A proline lodged within a helix is the most distinctive residue of this site on a bacterial ABM domain-containing protein. The site is largely helical, and the binder is a 69-residue minibinder.

Target sequence: MTITKRVTFIAKEGDEAKMKELLTAMVIPSKAEDGCILYDIYQYENNPRKFMAVETWRDEVALDGHKASAHYAVYKSSYEPFCDSKYSDELEILG

Starting binder sequence: GNKVSKEELIQSTIIAIRILKSIIKYKIEKLKNSKGDEAEELIEEIIKDLEILAELYIQLIVLIAQLYQ

Co-folded model of the target and the binder:
Amino acid sequence: MTITKRVTFIAKEGDEAKMKELLTAMVIPSKAEDGCILYDIYQYENNPRKFMAVETWRDEVALDGHKASAHYAVYKSSYEPFCDSKYSDELEILG
Amino acid sequence: GNKVSKEELIQSTIIAIRILKSIIKYKIEKLKNSKGDEAEELIEEIIKDLEILAELYIQLIVLIAQLYQ
Repeated sequence: MTITKRVTFIAKEGDEAKMKELLTAMVIPSKAEDGCILYDIYQYENNPRKFMAVETWRDEVALDGHKASAHYAVYKSSYEPFCDSKYSDELEILG
Repeated sequence: GNKVSKEELIQSTIIAIRILKSIIKYKIEKLKNSKGDEAEELIEEIIKDLEILAELYIQLIVLIAQLYQ
């Protein structure tokens, strides 16, 4: 069973470019992971502080591999100083 | 369906290294004005970041070496 997640980030005012850089850097290495079905990062057109990641993983093992990756470790080590809030949801794909 | 070239992975690894170096510098600057538990936490974070940085350099070397095969 696939796992689909949405993660929302709200950058601190003035740190939008830093947050964009950090999140953009996740795209290529995440897409390269064997179990990655979807990995896309969005910035809201009407709120430059707001970003969304939408990701789908083949299974729990694939998601665990993502969380153990070096690129994930860089993101985890780097984002908090520039982030006001972060929250996530699990989603069911409807089509 | 995520086909990524070796060259793209090399570039993304270089970018990750640059980002992490910048964060280490930021934490070192913050450490200069920190005391007690805050300073201890920053030192632990910097050490962990250095370990990640070493892993990224190893990954980069392996990727580059694969281009010569």

Every structure and binding outcome here comes from computation, with no experimental measurement behind it. Each variant carries one binder mutation and is compared with the parent sequence, meaning the best design up to that point.

## Variant 1: S12W

Q: S12, in the binder's first helix, rests against target I28 and that proline, P29. Say we engineer in S12W: is the prediction a gain, a loss or no real change in binding?

A: A large predicted loss. The variant cannot be placed reliably on the target, probably because tryptophan is too bulky for the space serine occupies.

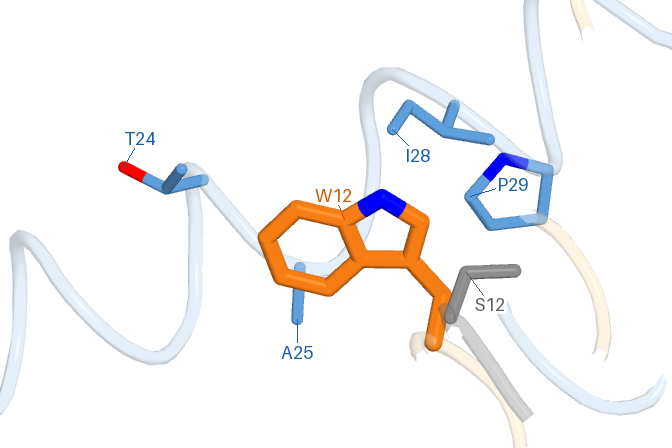
S12W near target I28 and P29, with the old side chain gray, the new one orange and target residues blue. Here and below, any dashes link polar atoms that lie close in one sampled model; a bond that most other predictions lack is treated as absent in the text.

## Variant 2: L20I

Q: Binder L20, in the first helix, leans on target V74. Is any binding benefit expected from L20I?

A: Yes, a predicted benefit, and L20I enters the parent sequence. Isoleucine still meets V74, while binder I23 loses target F82. The contacts do not explain the gain.

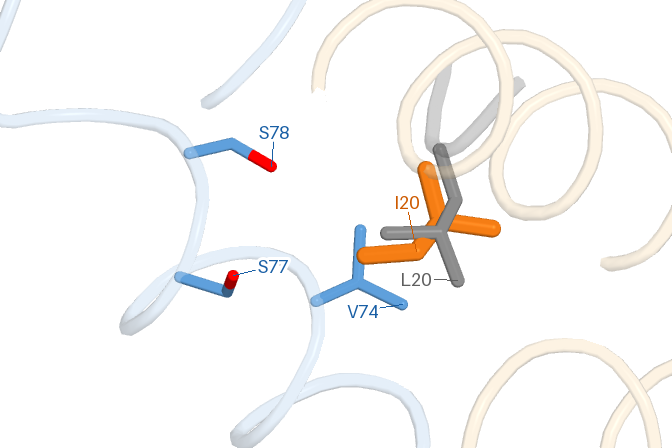
L20I beside target V74, S77 and S78.

## Variant 3: D49N

Q: D49, in the binder's second helix, hydrogen-bonds to target S77. Is D49N predicted to bind more strongly than the parent sequence?

A: No, much more weakly. Asparagine only grazes S77, and binder K27 also loses a hydrogen bond to that serine. The charged carboxylate may both accept a better hydrogen bond and hold the lysine in position.

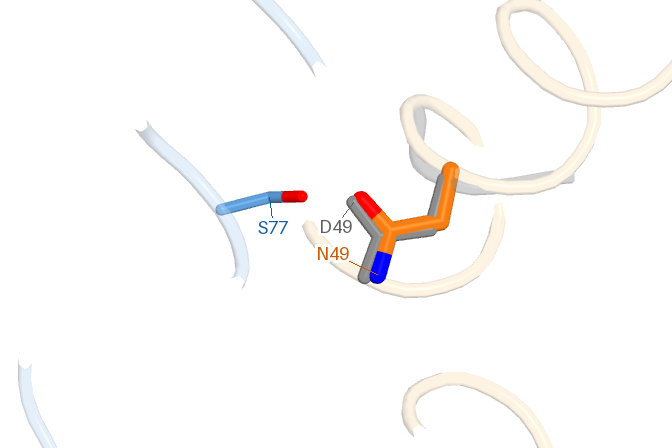
D49N beside target S77.

## Variant 4: I23Y

Q: Binder I23, in the first helix, sits against target S78. Is modelled binding enhanced by I23Y?

A: No, it is diminished. Tyrosine keeps S78 and reaches target F82, and binder L9 picks up target P29. Despite these additions, the large ring and its hydroxyl may fit poorly here.

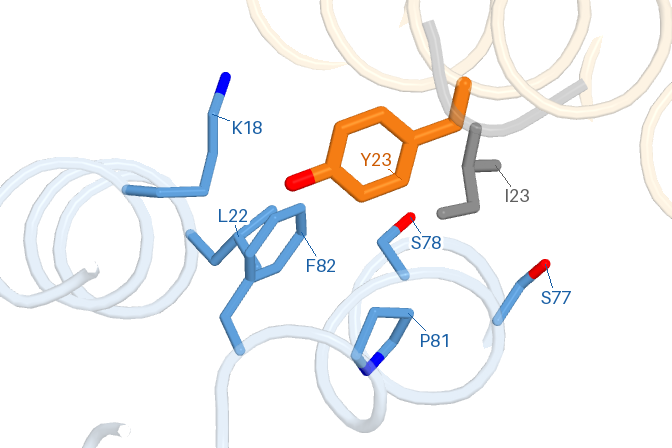
I23Y among target L22, S78 and F82.

## Variant 5: K48H

Q: Binder K48, in the second helix, has no lasting contact with the target. Which predicted bin takes K48H: stronger binder, weaker binder or no change?

A: No real change, so the parent sequence keeps K48. Histidine does not engage the target either, which likely explains the indifference.

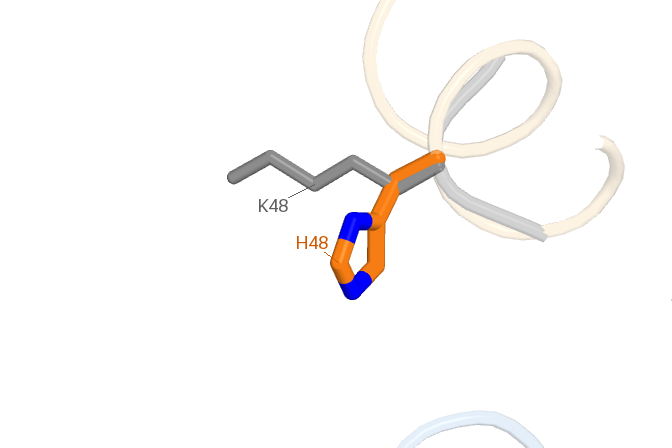
K48H, with no target residue near enough to draw.

## Variant 6: A16F

Q: Binder A16, in the first helix, just brushes target V74. If A16F is made, would you expect a stronger or weaker binder?

A: Much weaker, by prediction. Phenylalanine touches target A25, M26, P29, H71 and V74, but touching is not fitting. Its broad, rigid ring probably crowds this space.

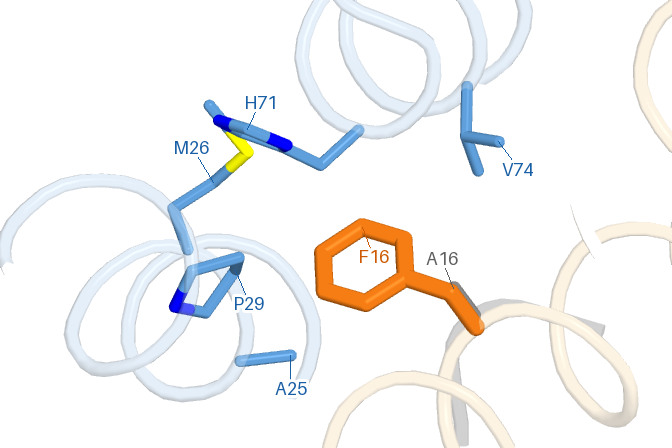
A16F among target A25, M26, P29, H71 and V74.

## Variant 7: I20F

Q: Binder I20 contacts target V74. Say we introduce I20F: is the prediction a gain, a loss or no real change?

A: A predicted gain, and F20 joins the parent sequence. The ring spans target V74 and S77, plausibly covering more of that helix. Binder G1 and N2 gain backbone hydrogen bonds to target E33 and K31, respectively. Binder I23 gains target L22, while binder I19 and L56 shed contacts, so a broader adjustment may contribute.

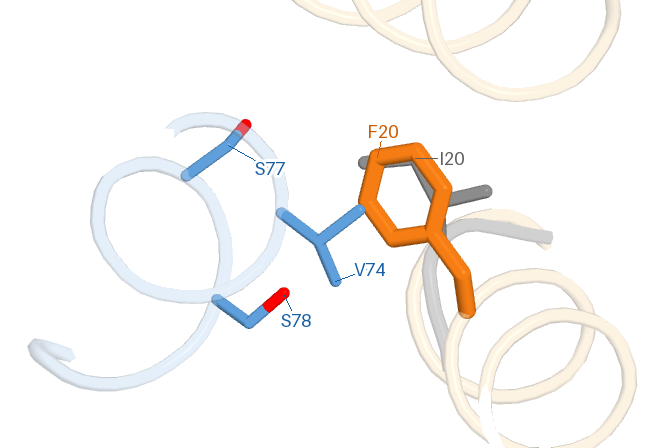
I20F beside target V74, S77 and S78.

## Variant 8: V4Y

Q: V4, in the binder's N-terminal loop, lies against target K31 and A32. Is any binding benefit expected from V4Y?

A: None. It is a severe predicted liability, leaving no trustworthy binding arrangement. A compact valine may tuck in where a tyrosine ring cannot.

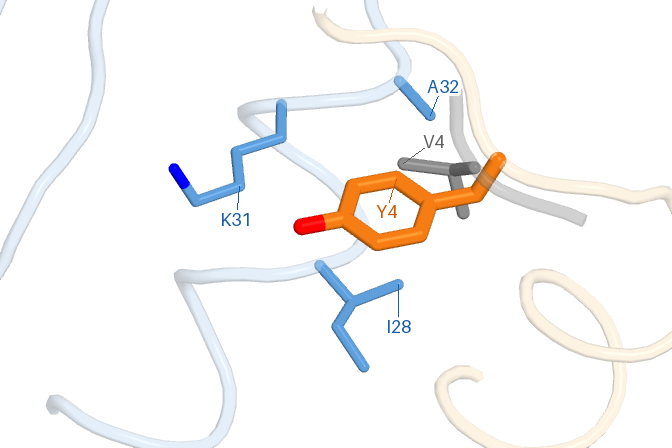
V4Y near target I28, K31 and A32.

## Variant 9: F20N

Q: Binder F20 covers target V74 and S77. Is F20N a stronger predicted binder than the parent sequence?

A: No, weaker. Asparagine keeps V74 but loses S77, and neighboring contacts shuffle, with binder I23 leaving target L22 and F82. A small polar amide is probably a poor substitute for a hydrophobic surface against valine.

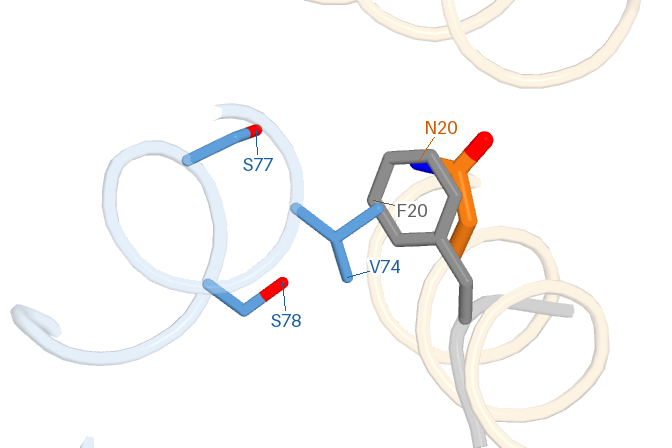
F20N beside target V74, S77 and S78.

## Variant 10: I23V

Q: Binder I23 now meets target L22, S78 and F82. Does I23V enhance modelled binding?

A: No, it is essentially unaltered, and I23 stays. Valine retains only S78, but binder Y26 gains target F82 and binder S22 hydrogen-bonds to target K18. These may offset the shorter side chain.

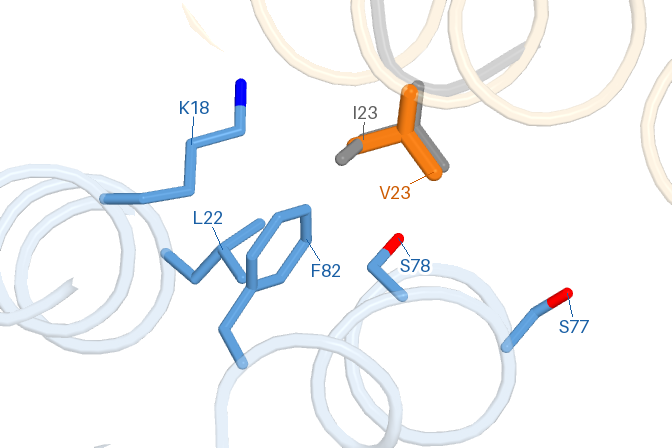
I23V near target K18, L22, S78 and F82.

## Variant 11: I52V

Q: Binder I52, in the second helix, presses on target A73. Sort I52V by predicted effect: stronger binder, weaker binder or no change?

A: A far weaker predicted binder. Valine still touches A73 and binder L56 trades target V74 for A70, but binder I23 and Y26 lose target F82 and P81, respectively. Removing one carbon may unsettle how both helices sit.

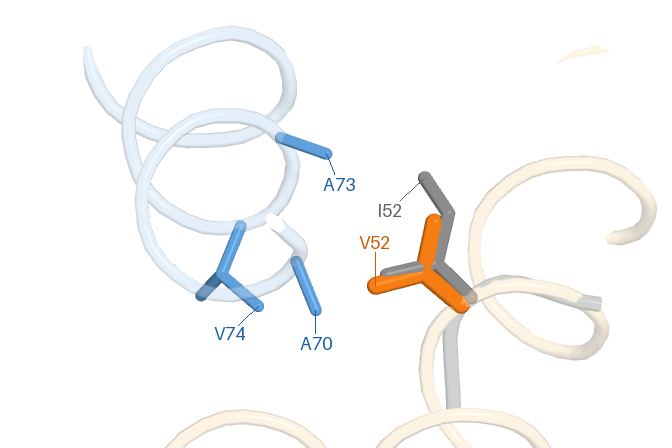
I52V near target A70, A73 and V74.

## Variant 12: L9A

Q: Binder L9, early in the first helix, rests on target A32. If L9A is made, would you expect stronger or weaker binding?

A: Far weaker predicted binding, with no dependable placement on the target. The target's alanine offers little reach, so the binder probably has to supply the hydrophobic bulk.

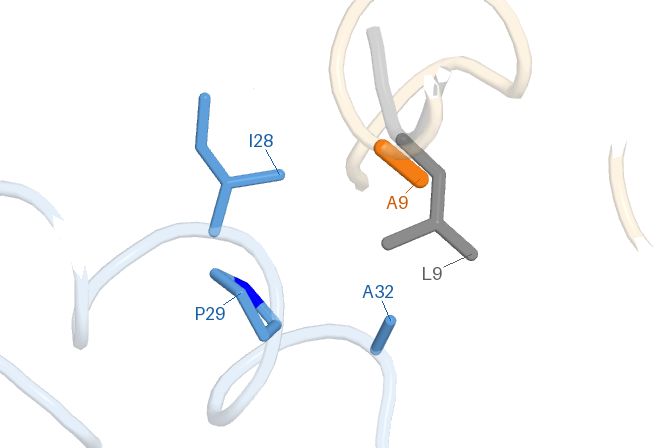
L9A near target I28, P29 and A32.

## Variant 13: I19E

Q: Binder I19, in the first helix, lies along target E21. Say we build in I19E: is the prediction a gain, a loss or no real change?

A: A large predicted loss. The new glutamate still contacts E21, bringing two negative charges together, and they likely repel. Binder F20 also loses target S77, and the backbone hydrogen bonds from binder G1 and N2 disappear.

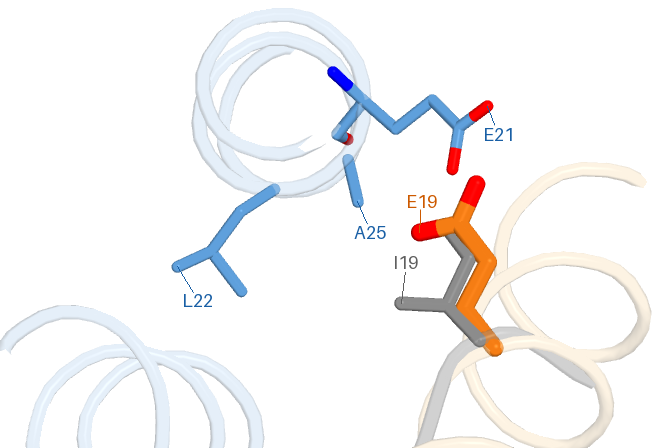
I19E beside target E21, L22 and A25.

## Variant 14: N2D

Q: N2, in the binder's N-terminal loop, touches target K31 and hydrogen-bonds to the backbones of target K31 and C36. Is any binding benefit expected from N2D?

A: No predicted benefit and no real harm, so N2 remains. Aspartate keeps only the backbone-to-backbone bond with K31, suggesting that the asparagine side chain's contacts are dispensable.

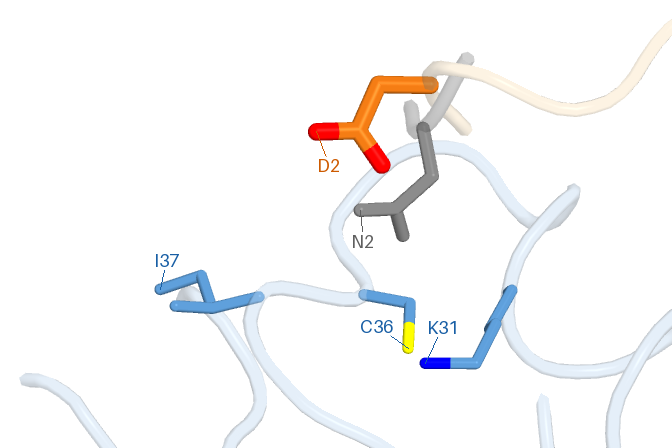
N2D near target K31, C36 and I37.

## Variant 15: E8I

Q: Binder E8, in the first helix, makes only glancing contact with target I28. Is E8I predicted to bind more strongly than the parent sequence?

A: No, much more weakly, and no credible complex emerges. Pairing two isoleucines sounds attractive, and the loss of so faint a contact does not explain the result.

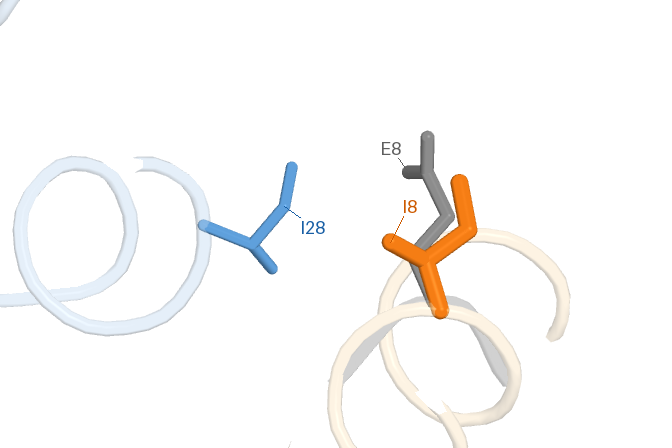
E8I near target I28, with the variant overlaid on the earlier design's pose.

## Variant 16: A16L

Q: In the current parent sequence, binder A16 makes no consistent target contact. Is modelled binding enhanced by A16L?

A: Yes, enhanced, and L16 is kept. Leucine reaches target H71 and V74. Binder S12 gains target P29, binder L56 shifts from target V74 to A70, and binder I23 loses target L22. Leucine probably fills a gap too tight for phenylalanine, although A16F arose in a different parent sequence.

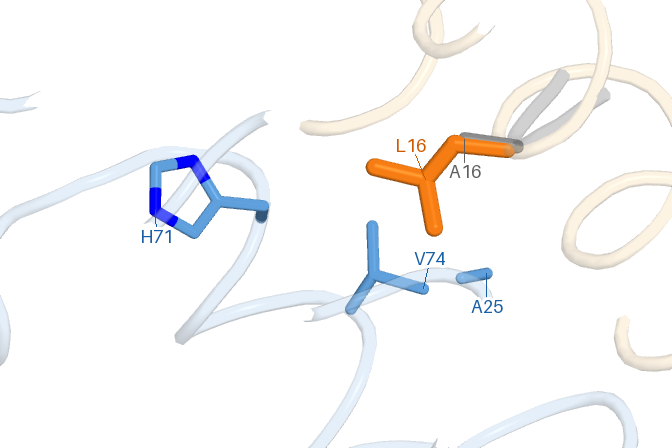
A16L among target A25, H71 and V74.

## What the target wants

The best design carries A16L and L20F, the latter reached through isoleucine. It is predicted to bind far better than the starting binder, with a confidently modelled interface.

Final binder sequence: GNKVSKEELIQSTIILIRIFKSIIKYKIEKLKNSKGDEAEELIEEIIKDLEILAELYIQLIVLIAQLYQ

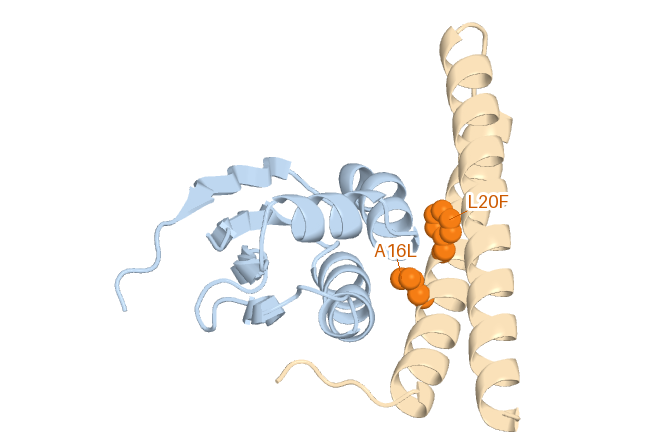
The final complex, with the target pale blue, the binder pale orange and the side chains that differ from the start as orange spheres.

The predictions favor well-fitted hydrophobic side chains along the target helix running from A70 to S78. Binder L16 meets H71 and V74, F20 spans V74 and S77, and I52, favored over valine, covers A73. Binder position 23 takes isoleucine or valine against target S78. Binder Y26 and L56 contact target P81 and A70, though neither is tested by mutation. The main polar anchor is target S77, hydrogen-bonded by binder D49 and K27.

Around target I28, P29, K31 and A32, the predictions favor a compact binder V4, a full-length L9 and a small S12, with E8 retained. Binder I19 offers an uncharged surface to target E21, while binder positions 2 and 48 tolerate the substitutions tried.

The predictions argue against aromatic rings at binder positions 4, 12, 16 and 23, shortening L9 or I52, asparagine at 20 or 49, and a negative charge facing target E21. They reward a side chain that fits its space over one that merely touches more residues.